Researcher: The binder covers a strand, the loops beside it and one face of a helix on a META domain-containing protein from Delftia. It is an 86-residue minibinder.

The target sequence is: MEHIASQSALPHQNKDAEYLSAYEWNLQQAFDAVGKEKTNWKTPDSPSIKLWFSKDGDFGTRICNFMKWKYEMDADGSLQIKPGIYTMAGCPEPLMELQKWASDLLSRKFHYTLTTAITNVPPHLQLRFADGSRWELKGEPTSKTK

The starting binder is: KKYKFELEVEAPDGKKYTVELYIDKDDDGASLWAYIYDEDGNKVYPEDGSVTILIQQLDNDTFTPYVLVKDKNGNESLTVYDLNLQ

Backbone model:
Amino acid sequence: MEHIASQSALPHQNKDAEYLSAYEWNLQQAFDAVGKEKTNWKTPDSPSIKLWFSKDGDFGTRICNFMKWKYEMDADGSLQIKPGIYTMAGCPEPLMELQKWASDLLSRKFHYTLTTAITNVPPHLQLRFADGSRWELKGEPTSKTK
Amino acid sequence: KKYKFELEVEAPDGKKYTVELYIDKDDDGASLWAYIYDEDGNKVYPEDGSVTILIQQLDNDTFTPYVLVKDKNGNESLTVYDLNLQ
């Protein structure tokens, strides 16, 4: 008689949150829902887009304004996003449009794939958003967890 | 669905500002942005430091803007709004 363990315990979800919290995630490429690369964030006047995660279930970014959400990881590799906190300074129009673009993607449920670092290869984070677009990010170790 | 709010606030020295707050949301997510104007209709930018806004979203329909206005003497006033979007 053969028994198949069809469901594994997912201790990796807690390990992923801990791993994510050890890095600052720098956007490298973004693609829209039809696979066309988006470069709206790469202008000379745009800041680097960086995401951070905490083990406490927070994640956020600052483009012009600060944005932070609560997240919960599900077993299927998705992040359920909860209502957030925002600053709303009157930013220059290009930064406001960039912030609007990012918040529209980040405030909704998305899926992730984490590739941990190996020798001479930094960790990589892929985010797949509700509209079918995706971001490819590179992890840089943080000197402090804040 | 897109929502627009005009929030009028006043610094302790009596100087007034208008915050045009926009919220574009559905059941699954939200985008927020704002423009700030002084009494003369000039835009106020973050580096000015005169108007600071923090918005807490309590649930899908409920937003609480906290608007802090600082005058040139460093005195501050805080106004709190309760926006219920249906």

How do they meet?

Modeller: The binder's fourth strand pairs with the target backbone at G84, Y86 and M88, and nonpolar binder side chains gather around M88. Its third strand lies against the target helix running from E93 to S107. All structures and outcomes here are computed, not measured.

Researcher: Should A30L+I53V be considered a downgrade from the starting design?

Modeller: Yes, a large predicted downgrade. Binder A30 originally makes a backbone hydrogen bond to target S107, while I53 pairs with target M88 and rests against it. The variant has no reliable placement, and this pair alone cannot tell us which mutation is responsible.

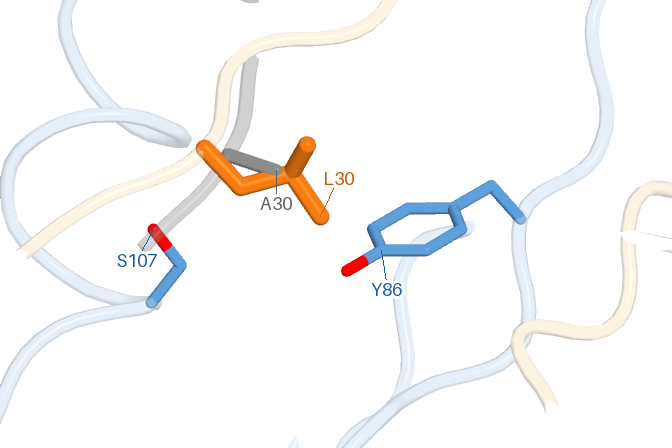
A30L near target Y86 and S107, with the old side chain gray, the new one orange and target residues blue. Throughout, dashed lines are the polar contacts of just the one model drawn; the text goes by what most predictions agree on, which may be fewer bonds.

Researcher: Is the binder improved by I53A?

Modeller: It appears so in the predictions, and this becomes the working design. Alanine keeps the backbone bond to target M88 but gives up isoleucine's packing there, and binder Q57 loses its hydrogen bond to target Y86. Those losses don't explain a gain, though isoleucine may be a little crowded.

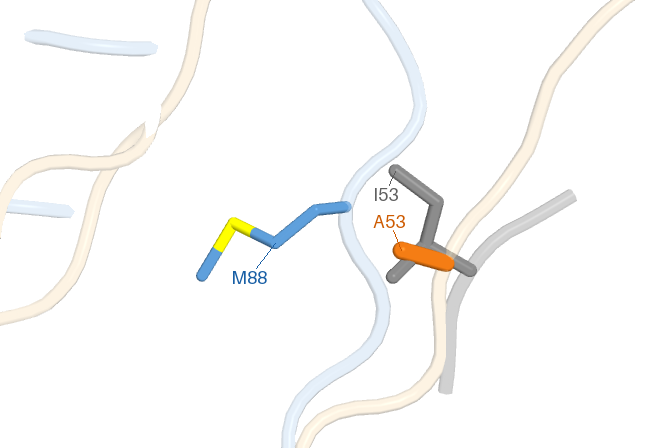
I53A beside target M88.

Researcher: Imagine the working design with K43V+I55V. How would its affinity compare?

Modeller: Lower, by prediction. Binder K43, in a loop, loses its salt bridge with target E93. On the fourth strand, the shorter V55 still pairs with target Y86 but no longer reaches M88. Either loss could matter, and neither mutation is kept.

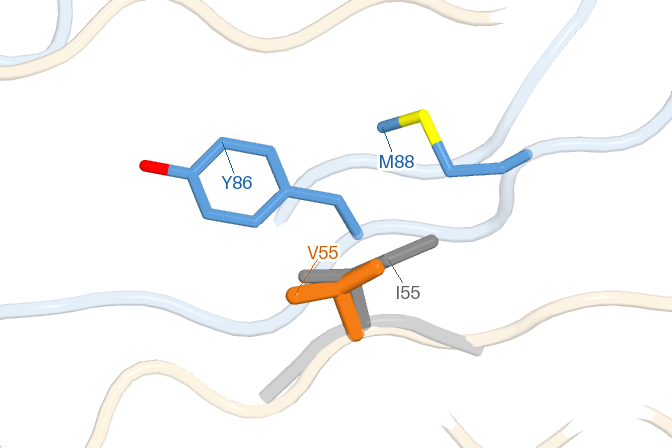
I55V with target Y86 and M88.

Researcher: What does A30L alone do to the interaction?

Modeller: It is predicted to loosen it greatly, leaving no dependable bound arrangement. A30 brings the binder backbone within hydrogen-bonding distance of target S107, and I infer that leucine is too bulky for that approach. This mutation could account for the earlier pair's result by itself.

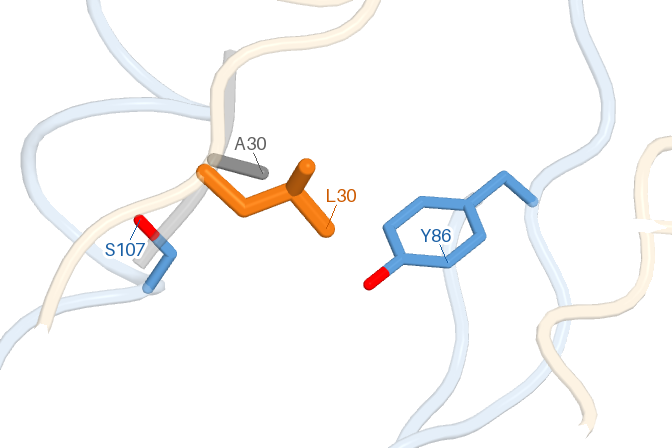
A30L near target Y86 and S107.

Researcher: Does Y81F represent an improvement in binding?

Modeller: No, a predicted regression. This removes a hydroxyl on the binder's sixth strand, where neither ring makes lasting contact with the target. The interface contacts offer no explanation.

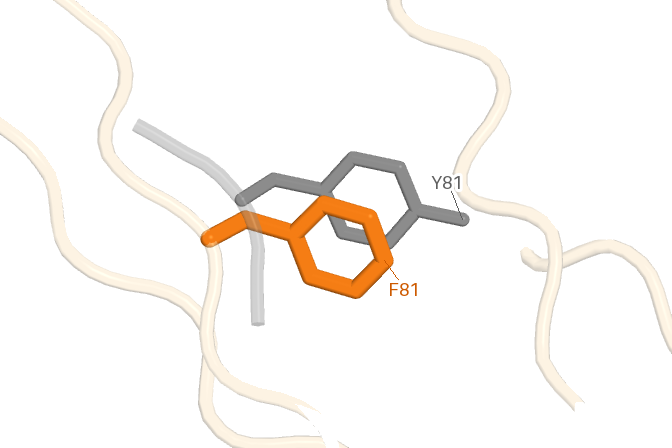
Y81F on the binder, with no target residue close enough to draw.

Researcher: Would A30P+D59A count as a downgrade?

Modeller: Yes, a severe one in the model, with no trustworthy placement. Before, binder A30 bonds to target S107 and D59 only grazes target P83. Proline lacks a backbone NH and fits strands poorly, so it is a plausible cause, but its effect isn't separated from that of D59A.

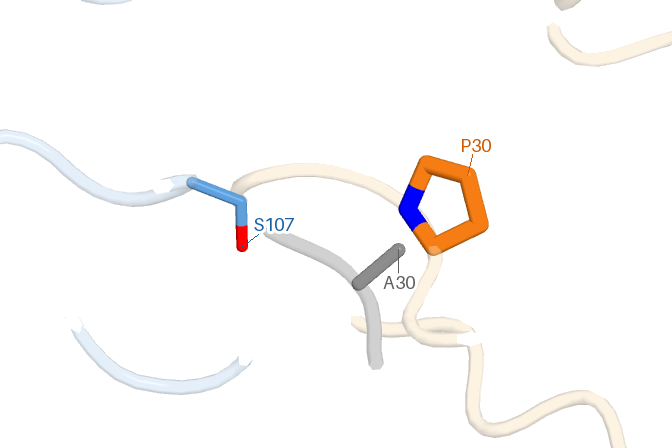
A30P beside target S107.

Researcher: Does L54F improve the binder?

Modeller: It appears not; predicted binding worsens. On the binder's pairing strand, leucine lies against target I85, whereas phenylalanine lies against T87. Trading an aliphatic partner for a more polar one may give a poorer hydrophobic fit.

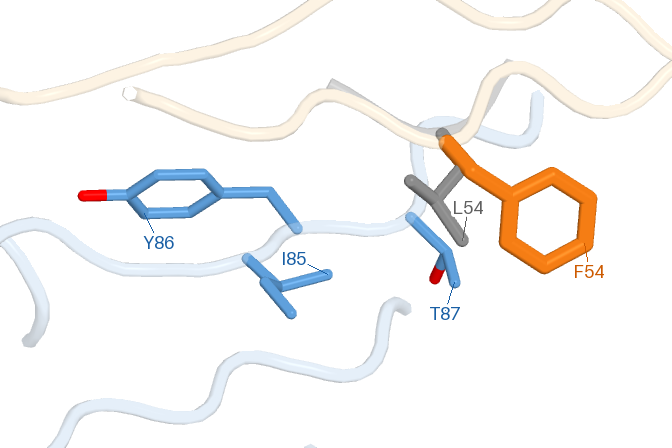
L54F with target I85, Y86 and T87.

Researcher: Suppose the only differences are L21Y+Q57N. Where would affinity stand?

Modeller: Much lower, the model predicts. L21, on the binder's second strand, brushes target M88, while tyrosine finds no stable contact. N57 retains glutamine's contacts with target P83 and G84. Elsewhere, binder L32 leaves target M88 and P46 leaves A89, while new hydrogen bonds form to target R108. That suggests a shift away from the nonpolar center, attributable to neither mutation alone.

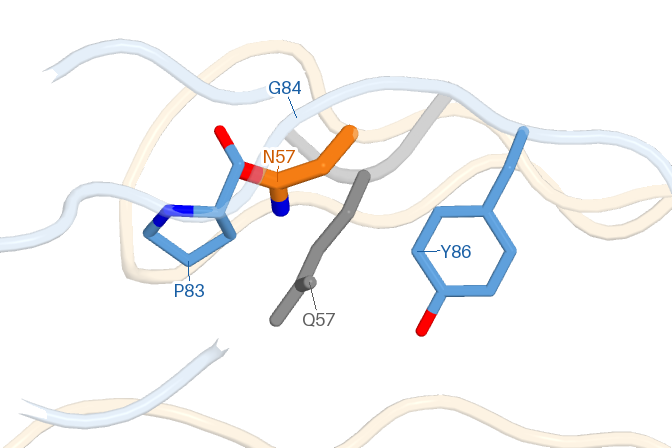
Q57N with target P83, G84 and Y86.

Researcher: Say what S31V does to the interaction.

Modeller: It tightens the predicted interaction and joins I53A in the working design. Serine, on the binder's third strand, hydrogen-bonds to the target helix backbone at K100 and D104. Valine instead nestles against both residues. Binder Q57 regains its bond to target Y86, although a few other contacts lapse. Valine favors strands, and the carbon portions of these charged residues may suit it better than they suit a hydroxyl.

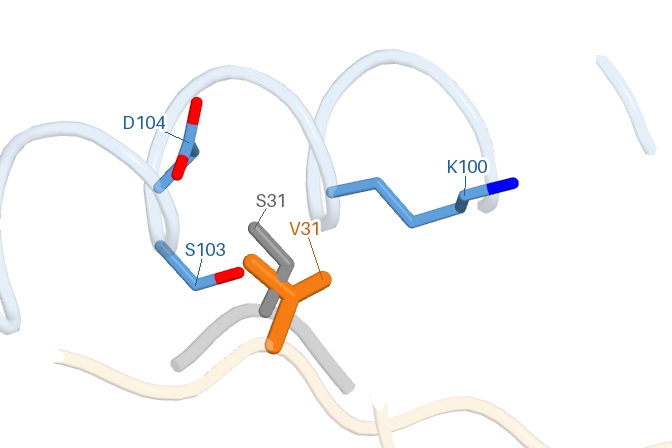
S31V against target K100, S103 and D104.

Researcher: Is L32M an improvement in binding?

Modeller: No, it is a computed regression. Binder L32 touches both Y86 and M88 of the target, but methionine keeps only Y86. The bond from binder Q57 to Y86 also goes, and new contacts elsewhere don't compensate. Branched leucine probably fills this space better than a flexible, unbranched chain.

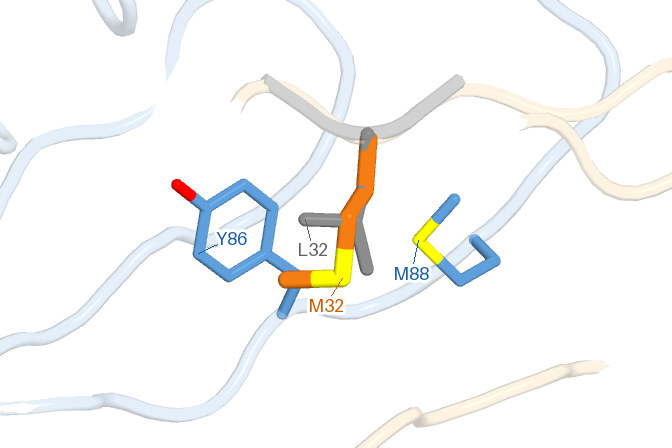
L32M with target Y86 and M88.

Researcher: Should we regard Q57K as a downgrade?

Modeller: Yes, a major predicted downgrade. Binder Q57 rests on target P83, pairs with G84 and hydrogen-bonds to Y86. With lysine, no convincing complex emerges. A longer, charged side chain may be unable to replace the neutral amide at this end of the strand pairing.

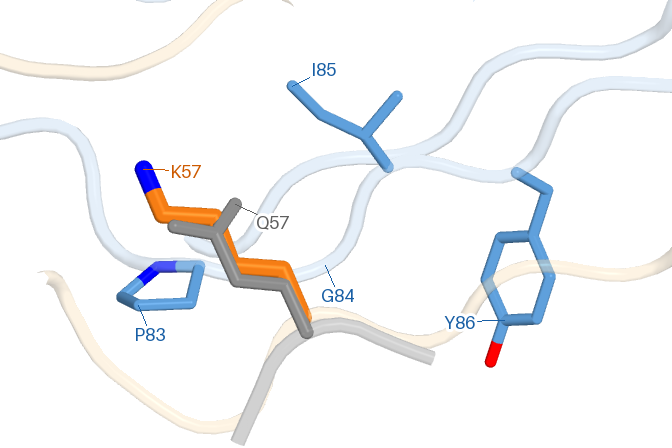
Q57K with target P83, G84, I85 and Y86.

Researcher: Is the binder improved by G29H+D59I?

Modeller: It appears not; modelled binding worsens sharply, and the binder's position becomes uncertain. Binder G29 only skims target S107 and R108, as D59 does P83. Histidine might crowd the end of the helix, or losing glycine might strain the binder. However, both variants that replace D59 fare very poorly, so that aspartate could matter too.

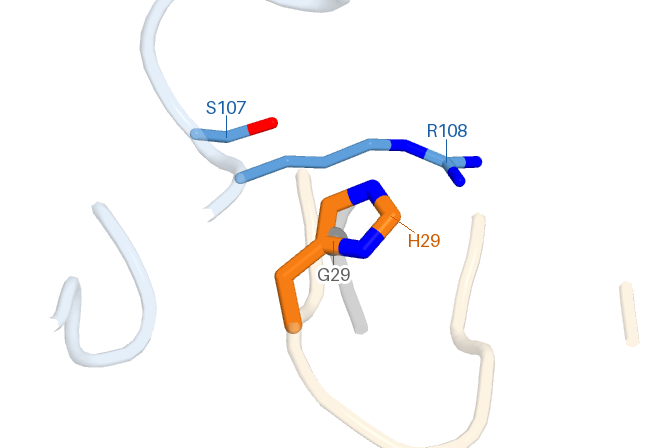
G29H near target S107 and R108.

Researcher: Picture a version with D26Y+A34V. How would its affinity compare?

Modeller: Far lower predicted affinity. Binder D26 trades its salt bridge with target R108 for tyrosine packing, and binder D28 takes over the charge pairing. V34 touches target A89 as well as alanine's partner, M88. Meanwhile, the hydrogen bonds from binder A30 to target S107 and binder Y35 to target E93 disappear. The third strand may be displaced, through either mutation or both.

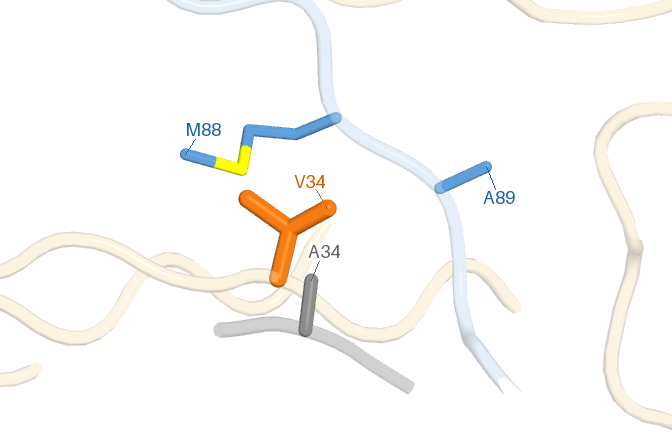
A34V with target M88 and A89.

Researcher: What does I55M do to the interaction?

Modeller: It loosens it, according to the prediction. Methionine preserves the binder's backbone bond to target Y86 and its contact with M88, and even adds packing against Y86. The contacts therefore don't explain the decline. Isoleucine's rigidity and preference for strands may be what is missing.

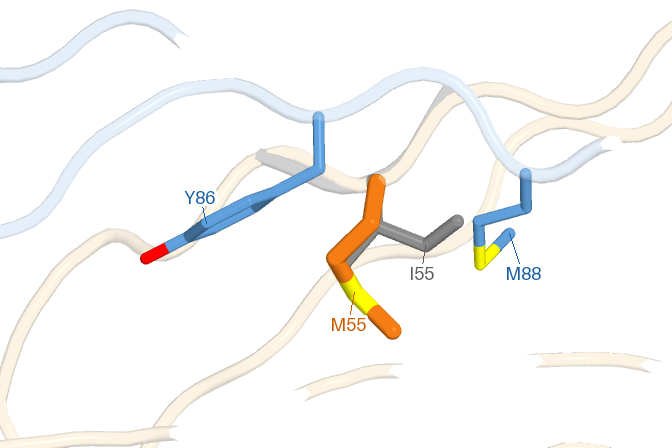
I55M with target Y86 and M88.

Researcher: Does Q56L give better binding?

Modeller: No, predicted binding regresses. Q56, on the binder's pairing strand, has only glancing contact with target G84 and I85, whereas leucine settles against I85. That looks chemically favorable, so the loss is unexplained. An added hydrophobic contact doesn't guarantee a gain.

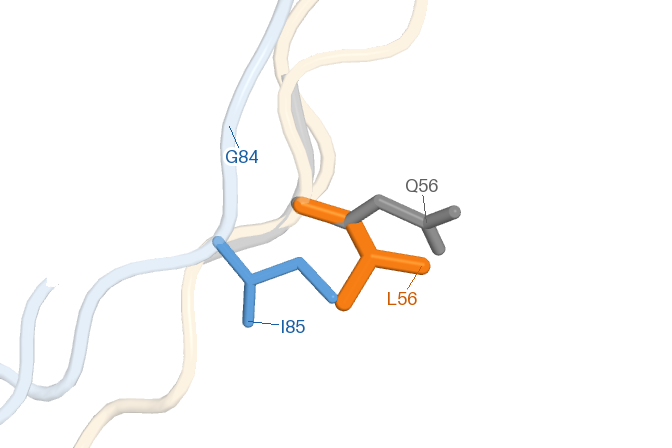
Q56L near target G84 and I85.

Researcher: Should P46A+A53V be considered a downgrade?

Modeller: No, a predicted upgrade, and both mutations enter the working design. Binder loop residue P46 lies against target A89 and G90, which alanine hardly reaches. V53 keeps the backbone bond and the contact with target M88 that A53 has by this stage, and binder I55 gains packing against target Y86. Valine may brace the strand with less bulk than the original isoleucine, but the loop change could equally contribute.

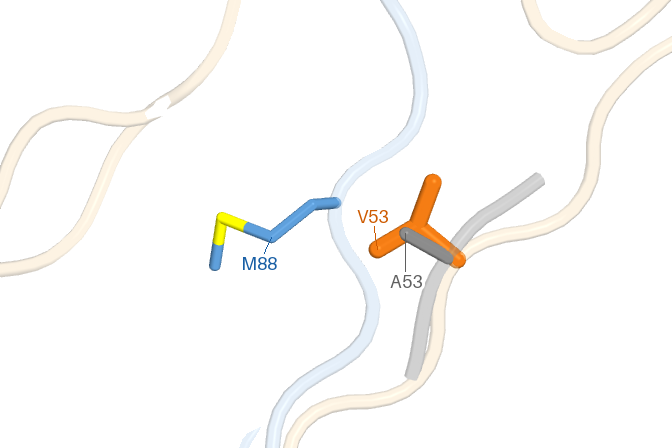
A53V beside target M88.

Researcher: Is the binder improved by Y35R?

Modeller: It appears not; predicted binding is about the same, so tyrosine stays. Binder Y35 hydrogen-bonds to target E93, while arginine forms a salt bridge with it and touches M96. Binder K43 also pairs with E93, but binder Y45 loses contact with target G90. These changes may cancel, and exposed salt bridges often add little because water competes for the charges.

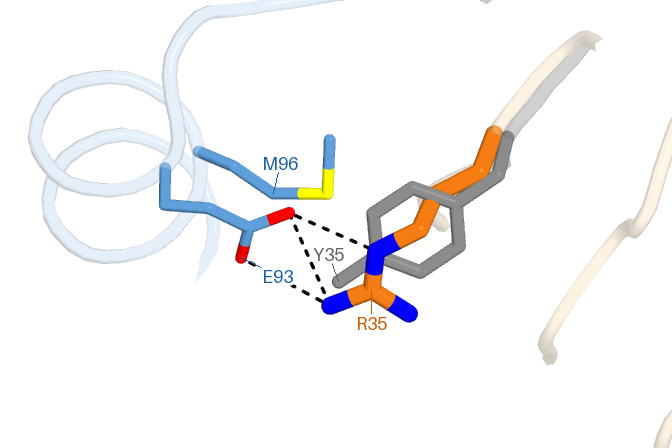
Y35R with target E93 and M96.

Researcher: Which design comes out best overall?

Modeller: The one carrying S31V+P46A+I53V relative to the start. It is predicted to bind far better, with a confidently modelled interface.

Its sequence is: KKYKFELEVEAPDGKKYTVELYIDKDDDGAVLWAYIYDEDGNKVYAEDGSVTVLIQQLDNDTFTPYVLVKDKNGNESLTVYDLNLQ

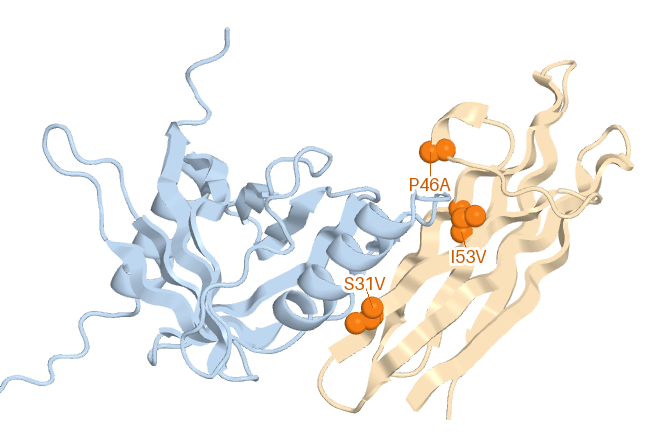
The final complex, with the target pale blue, the binder pale orange and side chains that differ from the start as orange spheres.

Researcher: What does this target want from a binder?

Modeller: The predictions favor a strand whose positions 53, 55 and 57 pair with target M88, Y86 and G84. Around target M88 and Y86, they favor closely fitted aliphatic side chains: binder L32, I55 and a modest residue at 53, with L21 and A34 alongside. Binder L54 suits target I85, and the neutral amide of Q57 suits P83 and Y86.

Along the target helix, the favored design has a small A30 near S107, nonpolar V31 against K100 and D104, and W33 over M96 and K100, though that tryptophan is never varied. Tyrosine and arginine at binder 35 serve target E93 about equally, and binder D26 supplies a charge partner for target R108.

The predictions argue against leucine at binder 30, lysine at 57, methionine at 32 or 55, phenylalanine at 54 or 81, and leucine at 56. Changes at binder 21, 26, 29, 34, 43 and 59 appear only in unfavorable pairs, so their individual costs remain uncertain. Overall, the predictions favor preserving the strand pairing and a close approach to the helix over adding bulk or extra contacts.